# Mutating a minibinder against a Burkholderiales DUF1840 protein

The target was a DUF1840 domain-containing protein from Burkholderiales.

Target sequence: MLYKFKSKATGDLIMLEPQGRQILQIMGKEPSAKGIVLASEMPQAIKALQEAVVREEAELEAAQQATQDQAAQETAHKSSAHHISLRQRVVPFIDMLQRAHAENVDVVWGV

Starting binder: SNNYSAASIKRIRRAIFEYDLRMMKERLIDLARNGRSAKSRREFRELLSDFKEYESEFIKFLQ

Predicted complex (target, then binder):
Amino acid sequence: MLYKFKSKATGDLIMLEPQGRQILQIMGKEPSAKGIVLASEMPQAIKALQEAVVREEAELEAAQQATQDQAAQETAHKSSAHHISLRQRVVPFIDMLQRAHAENVDVVWGV
Amino acid sequence: SNNYSAASIKRIRRAIFEYDLRMMKERLIDLARNGRSAKSRREFRELLSDFKEYESEFIKFLQ
Repeated sequence: MLYKFKSKATGDLIMLEPQGRQILQIMGKEPSAKGIVLASEMPQAIKALQEAVVREEAELEAAQQATQDQAAQETAHKSSAHHISLRQRVVPFIDMLQRAHAENVDVVWGV
Repeated sequence: SNNYSAASIKRIRRAIFEYDLRMMKERLIDLARNGRSAKSRREFRELLSDFKEYESEFIKFLQ
């Protein structure tokens, strides 16, 4: 049902399984019941999350520019404005990784 | 940018998590009402009942 990410550097970070699975897959981690992001992996994990945000935004921009029906695309875009974007979703997770890396401690879940 | 305070991060985490809970609940309500088979609708009604039972516990993790 949900993931609970823990680190000695921060408070716990919870998310529902679909969103937690997305974050783990972006970092190249298996979305298993338990796991770890080692402190040494955190710069690479942060970069992967940031790059995924850039890719998603670039793909949305490209799709929007490719359509000749700007009104329909703007309507679809307005409807999606009430959703939480990947850019917003990664903010607390990247903060957790940054703080954990600064203290040289791991991030774990399911343990 | 990485200039978020701890209090700001806590607020952002809560807002995202509450949004995701609302979307999951709305999806479960829709599937329980409009699912393609009676078995499927019953299964989603049971899952929705479980979700509602644990919803307050999920919110406690945001405190």

All structures and outcomes here were computed, not measured in an experiment.

## Step 1: K39A

K39A in the binder was expected to leave affinity for the target intact. This position in helix 2 had no lasting contact with the target as either lysine or alanine, so there was probably little to lose by removing the charge. The mutation was not kept.

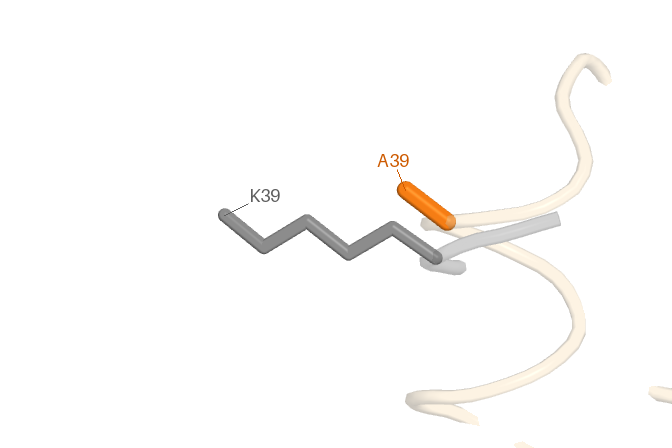
K39A, with no target residue near enough to draw; close-ups show old side chains in gray, new ones in orange and target residues in blue. Dashes in these pictures mark polar contacts in a single prediction; the description keeps to bonds found in a majority of the models.

## Step 2: S8T + I9V + F58Y

If I had to sum up the prediction for S8T + I9V + F58Y in a word, it'd be neutral. In helix 1, position 8 stayed off the target, and V9 lay against target P92 and D95 just as isoleucine had. In helix 2, Y58 preserved the packing on target L2. Binder Y4 lost its backbone hydrogen bond to target R99 at no evident cost. The starting design stayed in place.

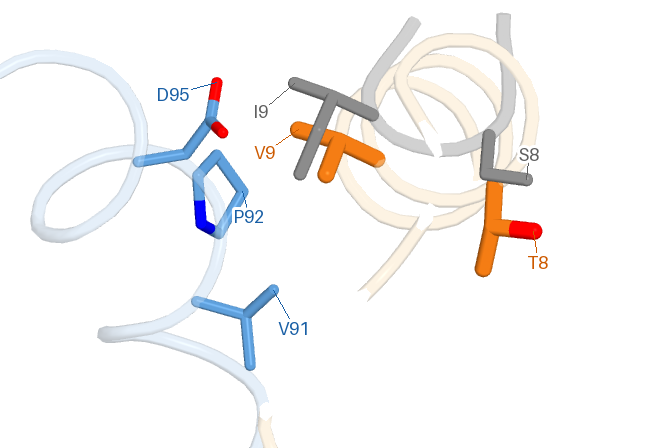
I9V and S8T beside target V91, P92 and D95.

## Step 3: Y4R + D20L + L62Y

Relative to the best design so far, Y4R + D20L + L62Y greatly weakened the predicted association, and the variant could not be placed reliably. Binder Y4, in the N-terminal loop, had rested on target V91, while L62 in helix 2 only grazed target I14. D20 in helix 1 had contacted target L16 and Q19 and formed a salt bridge with target R89. Leucine cannot pair with that charge, which made it a plausible culprit, though it was not tested alone.

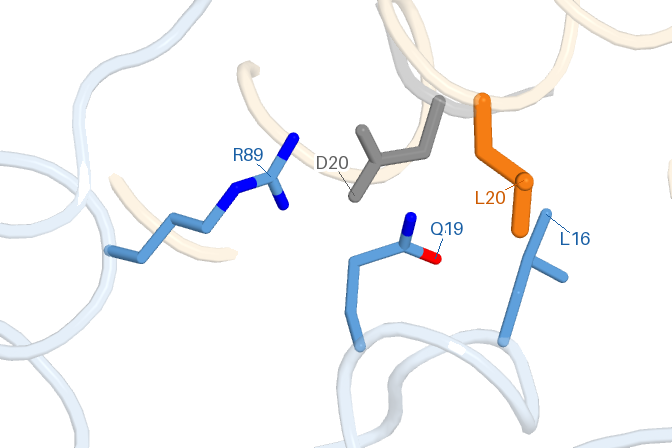
D20L laid onto the earlier pose, near target L16, Q19 and R89.

## Step 4: I9Y + R13W + L62F

Engineered into the best design so far, I9Y + R13W + L62F loosened predicted binding severely, leaving no trustworthy pose. R13 in helix 1 had hydrogen-bonded to the backbone of target D12 while lying along target L13 and P92. Tryptophan lacks arginine's flexible reach, and a tyrosine replacing I9 may have crowded target P92 and D95. Neither effect could be separated from that of the peripheral L62F.

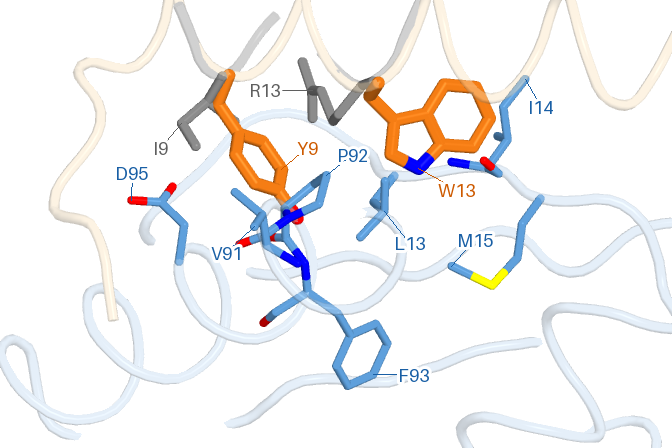
R13W and I9Y laid onto the earlier pose, with target residues including L13, P92 and D95.

## Step 5: I16V

In the I16V variant, predicted recognition of the target was intact. This helix 1 side chain went from touching target I84, R89 and P92 to touching I84, Q88 and R89, and binder Y4 lost its backbone hydrogen bond to target R99. A slightly smaller hydrophobic residue apparently served equally well, but it was not adopted.

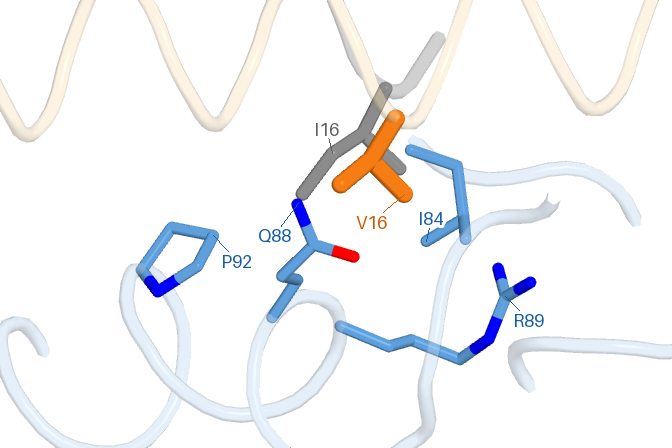
I16V among target I84, Q88, R89 and P92.

## Step 6: N2T + R13I + L62V

Now, when it came to N2T + R13I + L62V, modelled binding got much worse, and no dependable pose emerged. Binder N2 had only brushed target I94 and Q98, as binder L62 had target I14. Suspicion therefore fell on R13I, since an isoleucine side chain cannot hydrogen-bond to the backbone of target D12, although the other mutations may have contributed.

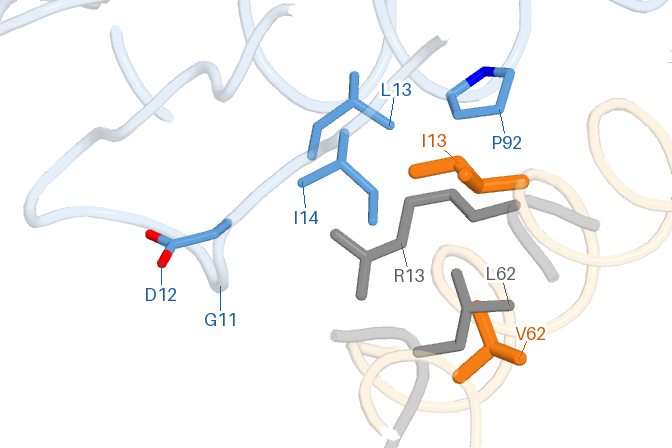
R13I and L62V laid onto the earlier pose, near target D12, L13, I14 and P92.

## Step 7: F17Y + D20Q + L21V

F17Y + D20Q + L21V in the binder was expected to raise affinity, and this became the best design so far. All three sat in helix 1. F17 had covered target I14, M15 and L16, and L21 had touched target L16, but neither replacement held a steady contact. Q20 still met target L16 but gave up target Q19 and the salt bridge to R89.

The binder also shifted. Its D50 gained packing and a backbone hydrogen bond with target M1, and its N2 reached target I94. Meanwhile, binder Y4, I9 and I16 let go of target R99, P92 and I84, respectively. The local losses did not explain the gain, which may have come from the new seating.

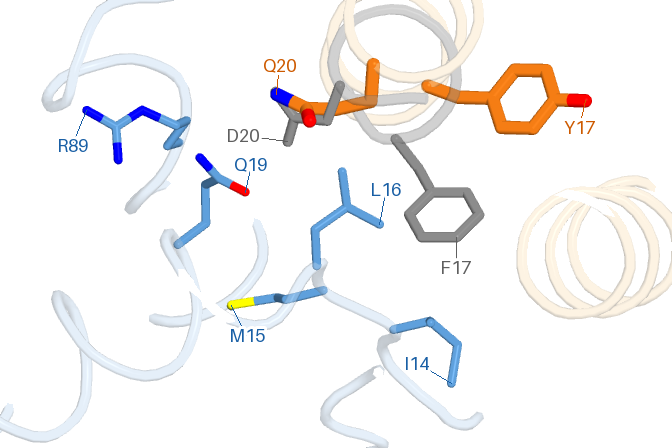
D20Q and F17Y with target I14, M15, L16, Q19 and R89.

## Step 8: I12Y

In a word, the prediction for I12Y was worse, and by a wide margin. I12 in helix 1 had sat on target V91 and P92. Tyrosine kept both and added target Q88, and binder I16 and Q20 also gained contacts. However, binder D50 lost target M1, and binder N2 lost target I94. The large ring may have pushed the binder out of its favored seating.

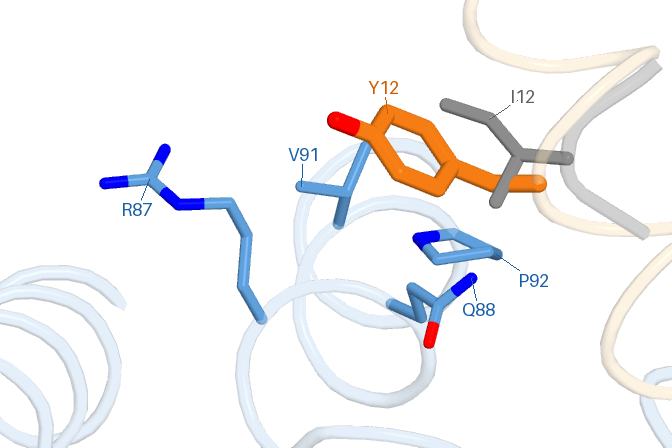
I12Y beside target R87, Q88, V91 and P92.

## Step 9: S1L + Y4V + I12L

Relative to the best design so far, S1L + Y4V + I12L weakened the computed association. In the binder's loop, position 1 remained marginal, and V4 hardly reached target V91, where tyrosine had packed. L12 kept target V91 but traded P92 for Q88. Thinner coverage of the target's hydrophobic V91 and P92 patch was a reasonable explanation, with the blame possibly shared.

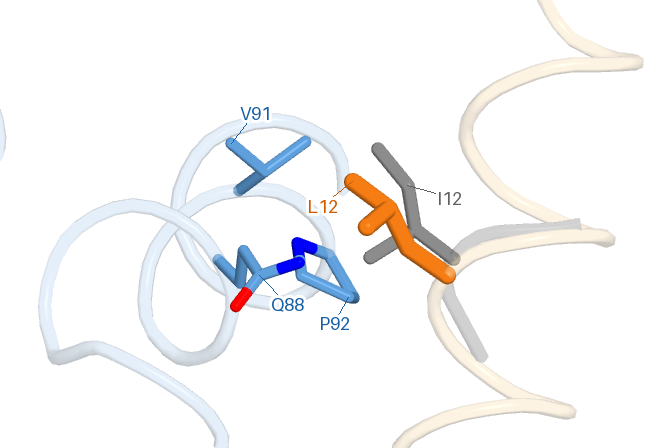
I12L beside target Q88, V91 and P92.

## Step 10: Q20Y + M24W + E53Y

Built into the best design so far, Q20Y + M24W + E53Y sharply loosened predicted binding. Binder Y20 spread from target L16 onto M15 and Q19, and binder W24 from target L16 onto L2. In helix 2, Y53 left target L2 for I14 and K4, hydrogen-bonding to the lysine, while binder E57 lost its salt bridge to that same K4. The bulky rings may have displaced better interactions than they supplied.

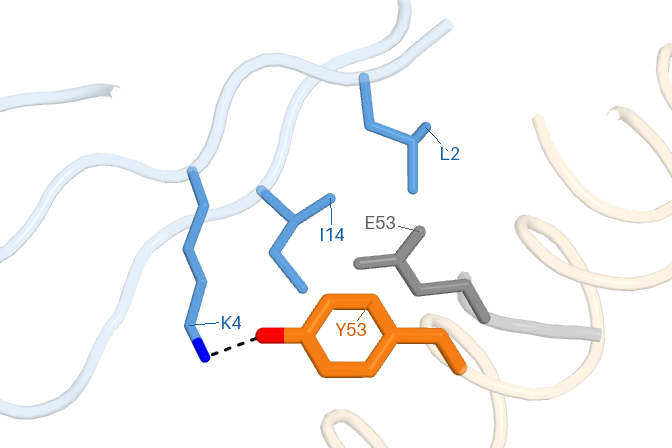
E53Y with target L2, K4 and I14.

## Step 11: N2H + R13K + I16R

In the N2H + R13K + I16R variant, modelled recognition was far poorer. Binder H2 lost asparagine's hydrogen bond to the backbone of target V91 and its packing on target I94. Binder R16 exchanged packing on target P92 for a hydrogen bond to the backbone of target I14. Binder K13 kept none of arginine's contacts, suggesting that positive charge alone was not enough there.

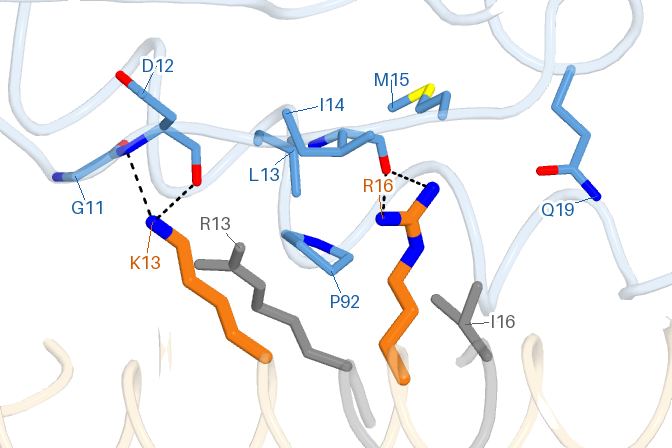
I16R and R13K with target residues including D12, L13, I14 and P92.

## Step 12: I9L + R13P + E57D

As for I9L + R13P + E57D, predicted binding got much worse, with no reliable placement on the target. Proline removed the arginine that bonded to target D12 and probably distorted helix 1. Shortening binder E57 could also have strained its salt bridge with target K4, and the effect of replacing I9 against target D95 remained unknown.

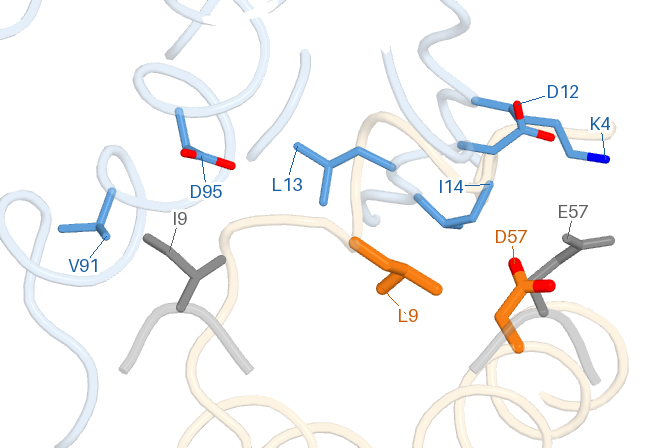
E57D and I9L laid onto the earlier pose, near target K4, D12, I14 and D95.

## Step 13: Y54W

Y54W in the binder was expected to lower affinity substantially. This helix 2 tyrosine had rested on target I14, and tryptophan reached target L2 as well. Elsewhere, binder I12 slid from target P92 to Q88, binder I16 gained target R89, and binder N2 lost target I94. The larger ring may have disturbed the fit, but the contacts did not account for so large a drop.

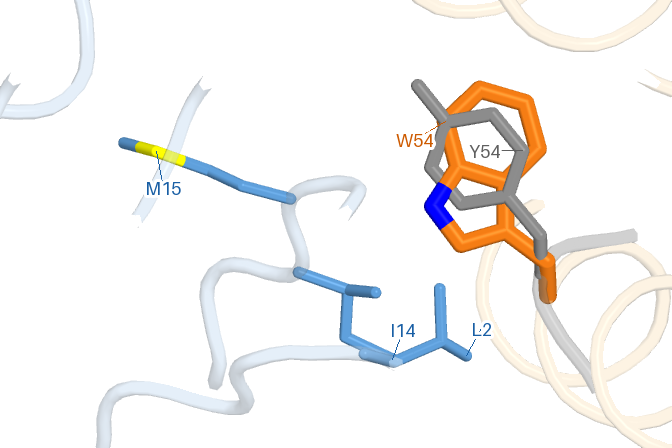
Y54W with target L2, I14 and M15.

## Step 14: I12V

My one-word summary of the prediction for I12V would be neutral. Valine held on to target V91 and P92 and added Q88. Given the results with tyrosine and, less cleanly, leucine, binder position 12 seemed to suit a compact, beta-branched side chain. The step 7 design remained the best so far.

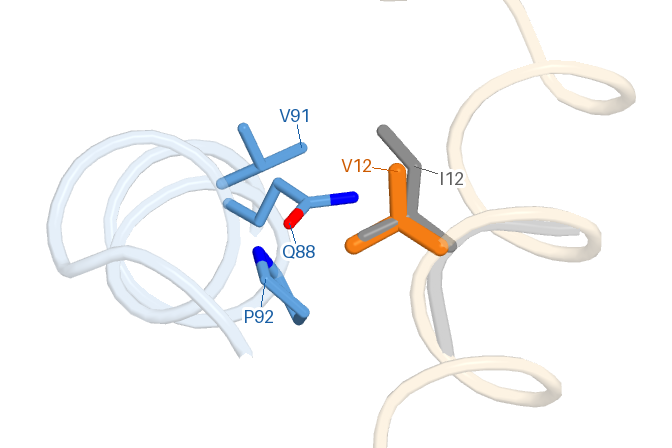
I12V beside target Q88, V91 and P92.

## Step 15: Q20D

Relative to the best design so far, Q20D greatly strengthened the predicted association, and it was carried forward. The restored aspartate kept the contact with target L16 and re-formed the salt bridge with target R89, against which binder I16 now packed too. Neutral glutamine cannot offer that charge pairing, so it was the likely source of the gain. This single mutation also suggested that step 7 had succeeded despite D20Q.

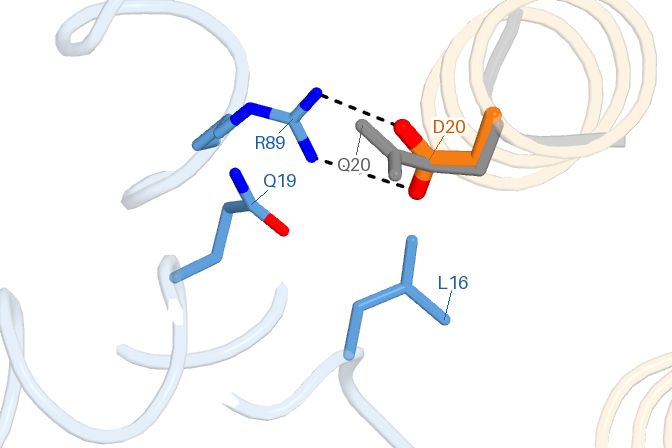
Q20D with target L16, Q19 and R89.

## Step 16: A15R + E26Q + K39E

Introduced into the new best design, A15R + E26Q + K39E preserved predicted binding and was not kept. In helix 1, the long arginine lay against target I84, which alanine had only skimmed, but this brought no evident benefit. Binder positions 26 and 39 had no stable target contact before or after.

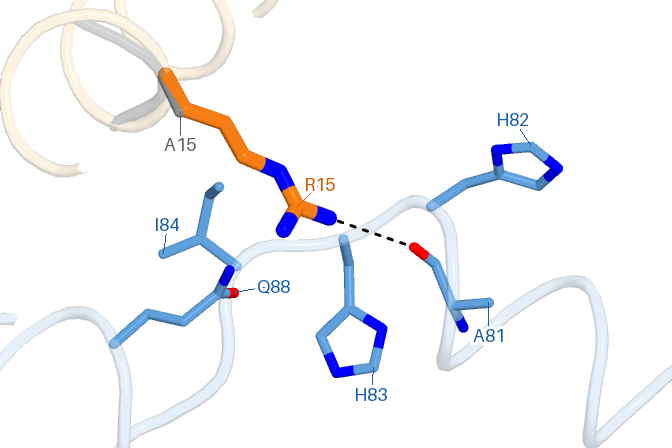
A15R near target H82, H83, I84 and Q88.

## Step 17: R41K + E57A + F58Y

In the R41K + E57A + F58Y variant, computed recognition was intact. Binder positions 41 and 58 were off the interface in this pose. A57 still touched target I14 but lost both the salt bridge with target K4 and the like-charge approach to target D12. Those effects may have cancelled, or the bridge may have been worth little. The mutations were not retained.

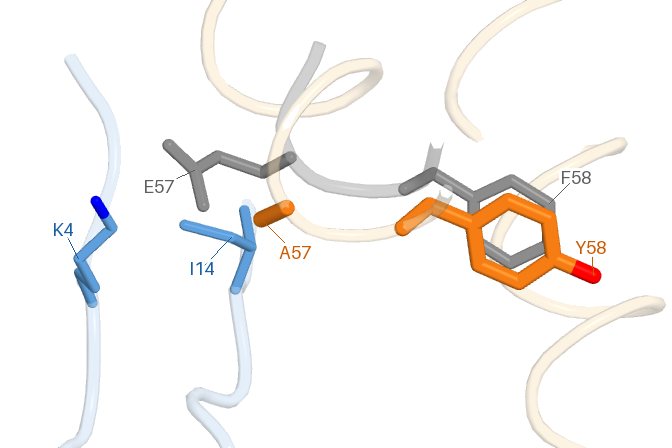
E57A and F58Y with target K4 and I14.

## Step 18: A15D

When it came to A15D, predicted binding stayed where it was, as did the best design so far. Aspartate, like alanine, only grazed target I84. Binder position 15 had now tolerated either charge, as might be expected at the rim of an interface.

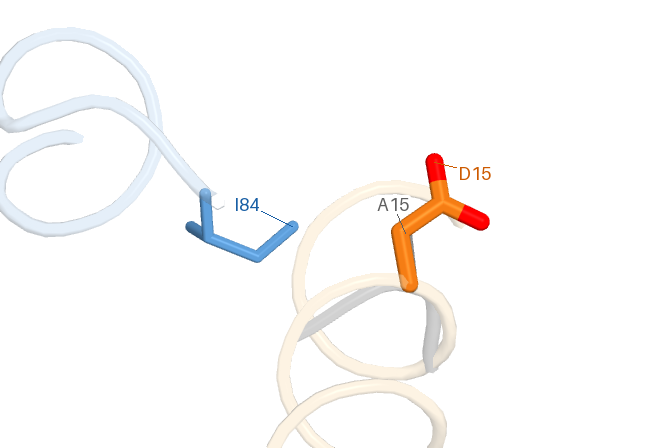
A15D beside target I84.

## Step 19: S40D

S40D in the binder was expected to leave affinity unchanged. Neither side chain at this helix 2 position made a persistent target contact, so the added charge presumably had little to act on. It was not carried forward.

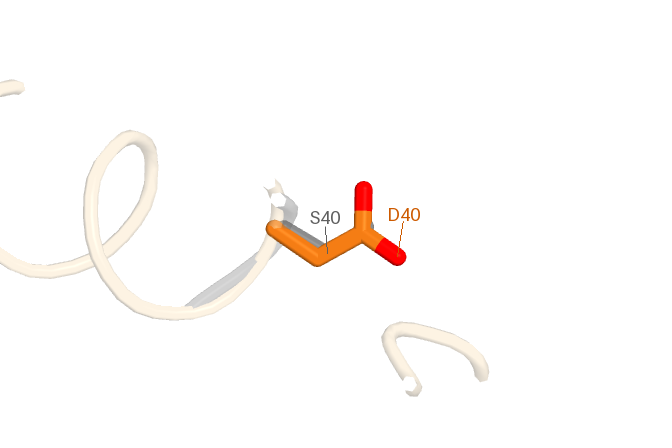
S40D, with no target residue near enough to draw.

## The final design and what this target wants

The best design overall came from step 15, and its predicted binding was far better than the starting binder's, with a confidently modelled interface. With D20 restored, it differed from the start only by F17Y + L21V, a pair never tested separately.

Final binder: SNNYSAASIKRIRRAIYEYDVRMMKERLIDLARNGRSAKSRREFRELLSDFKEYESEFIKFLQ

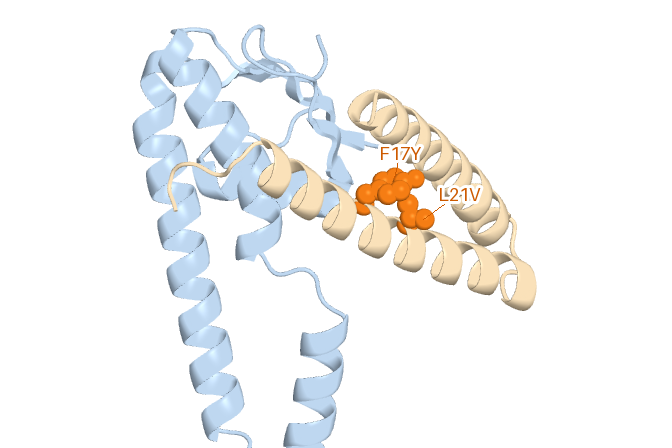
The final complex, with the target in pale blue, the binder in pale orange and the side chains of F17Y and L21V as orange spheres.

The predictions favored a binder whose helix 1 spanned the target's R89 to D95 helical surface and its L13 to L16 strand. The clearest preference was for aspartate at binder position 20, paired with target R89. They also favored isoleucine or valine at binder position 12, against target V91 and P92, and at position 16, near target R89. Binder R13, bonded to the backbone of target D12, looked important, although it was only ever replaced alongside other mutations. Tyrosine at 17 and valine at 21 were favored together, perhaps for the seating they allowed.

On helix 2, the favored pose put binder D50 on target M1 and binder Y54 on target I14 and L16. The salt bridge from binder E57 appeared dispensable, and binder positions 15, 26, 39, 40 and 41 tolerated the changes tried. The predictions argued against removing the charge at 20, replacing R13, or putting larger aromatic residues at 12 and 54, even where the extra bulk touched more of the target.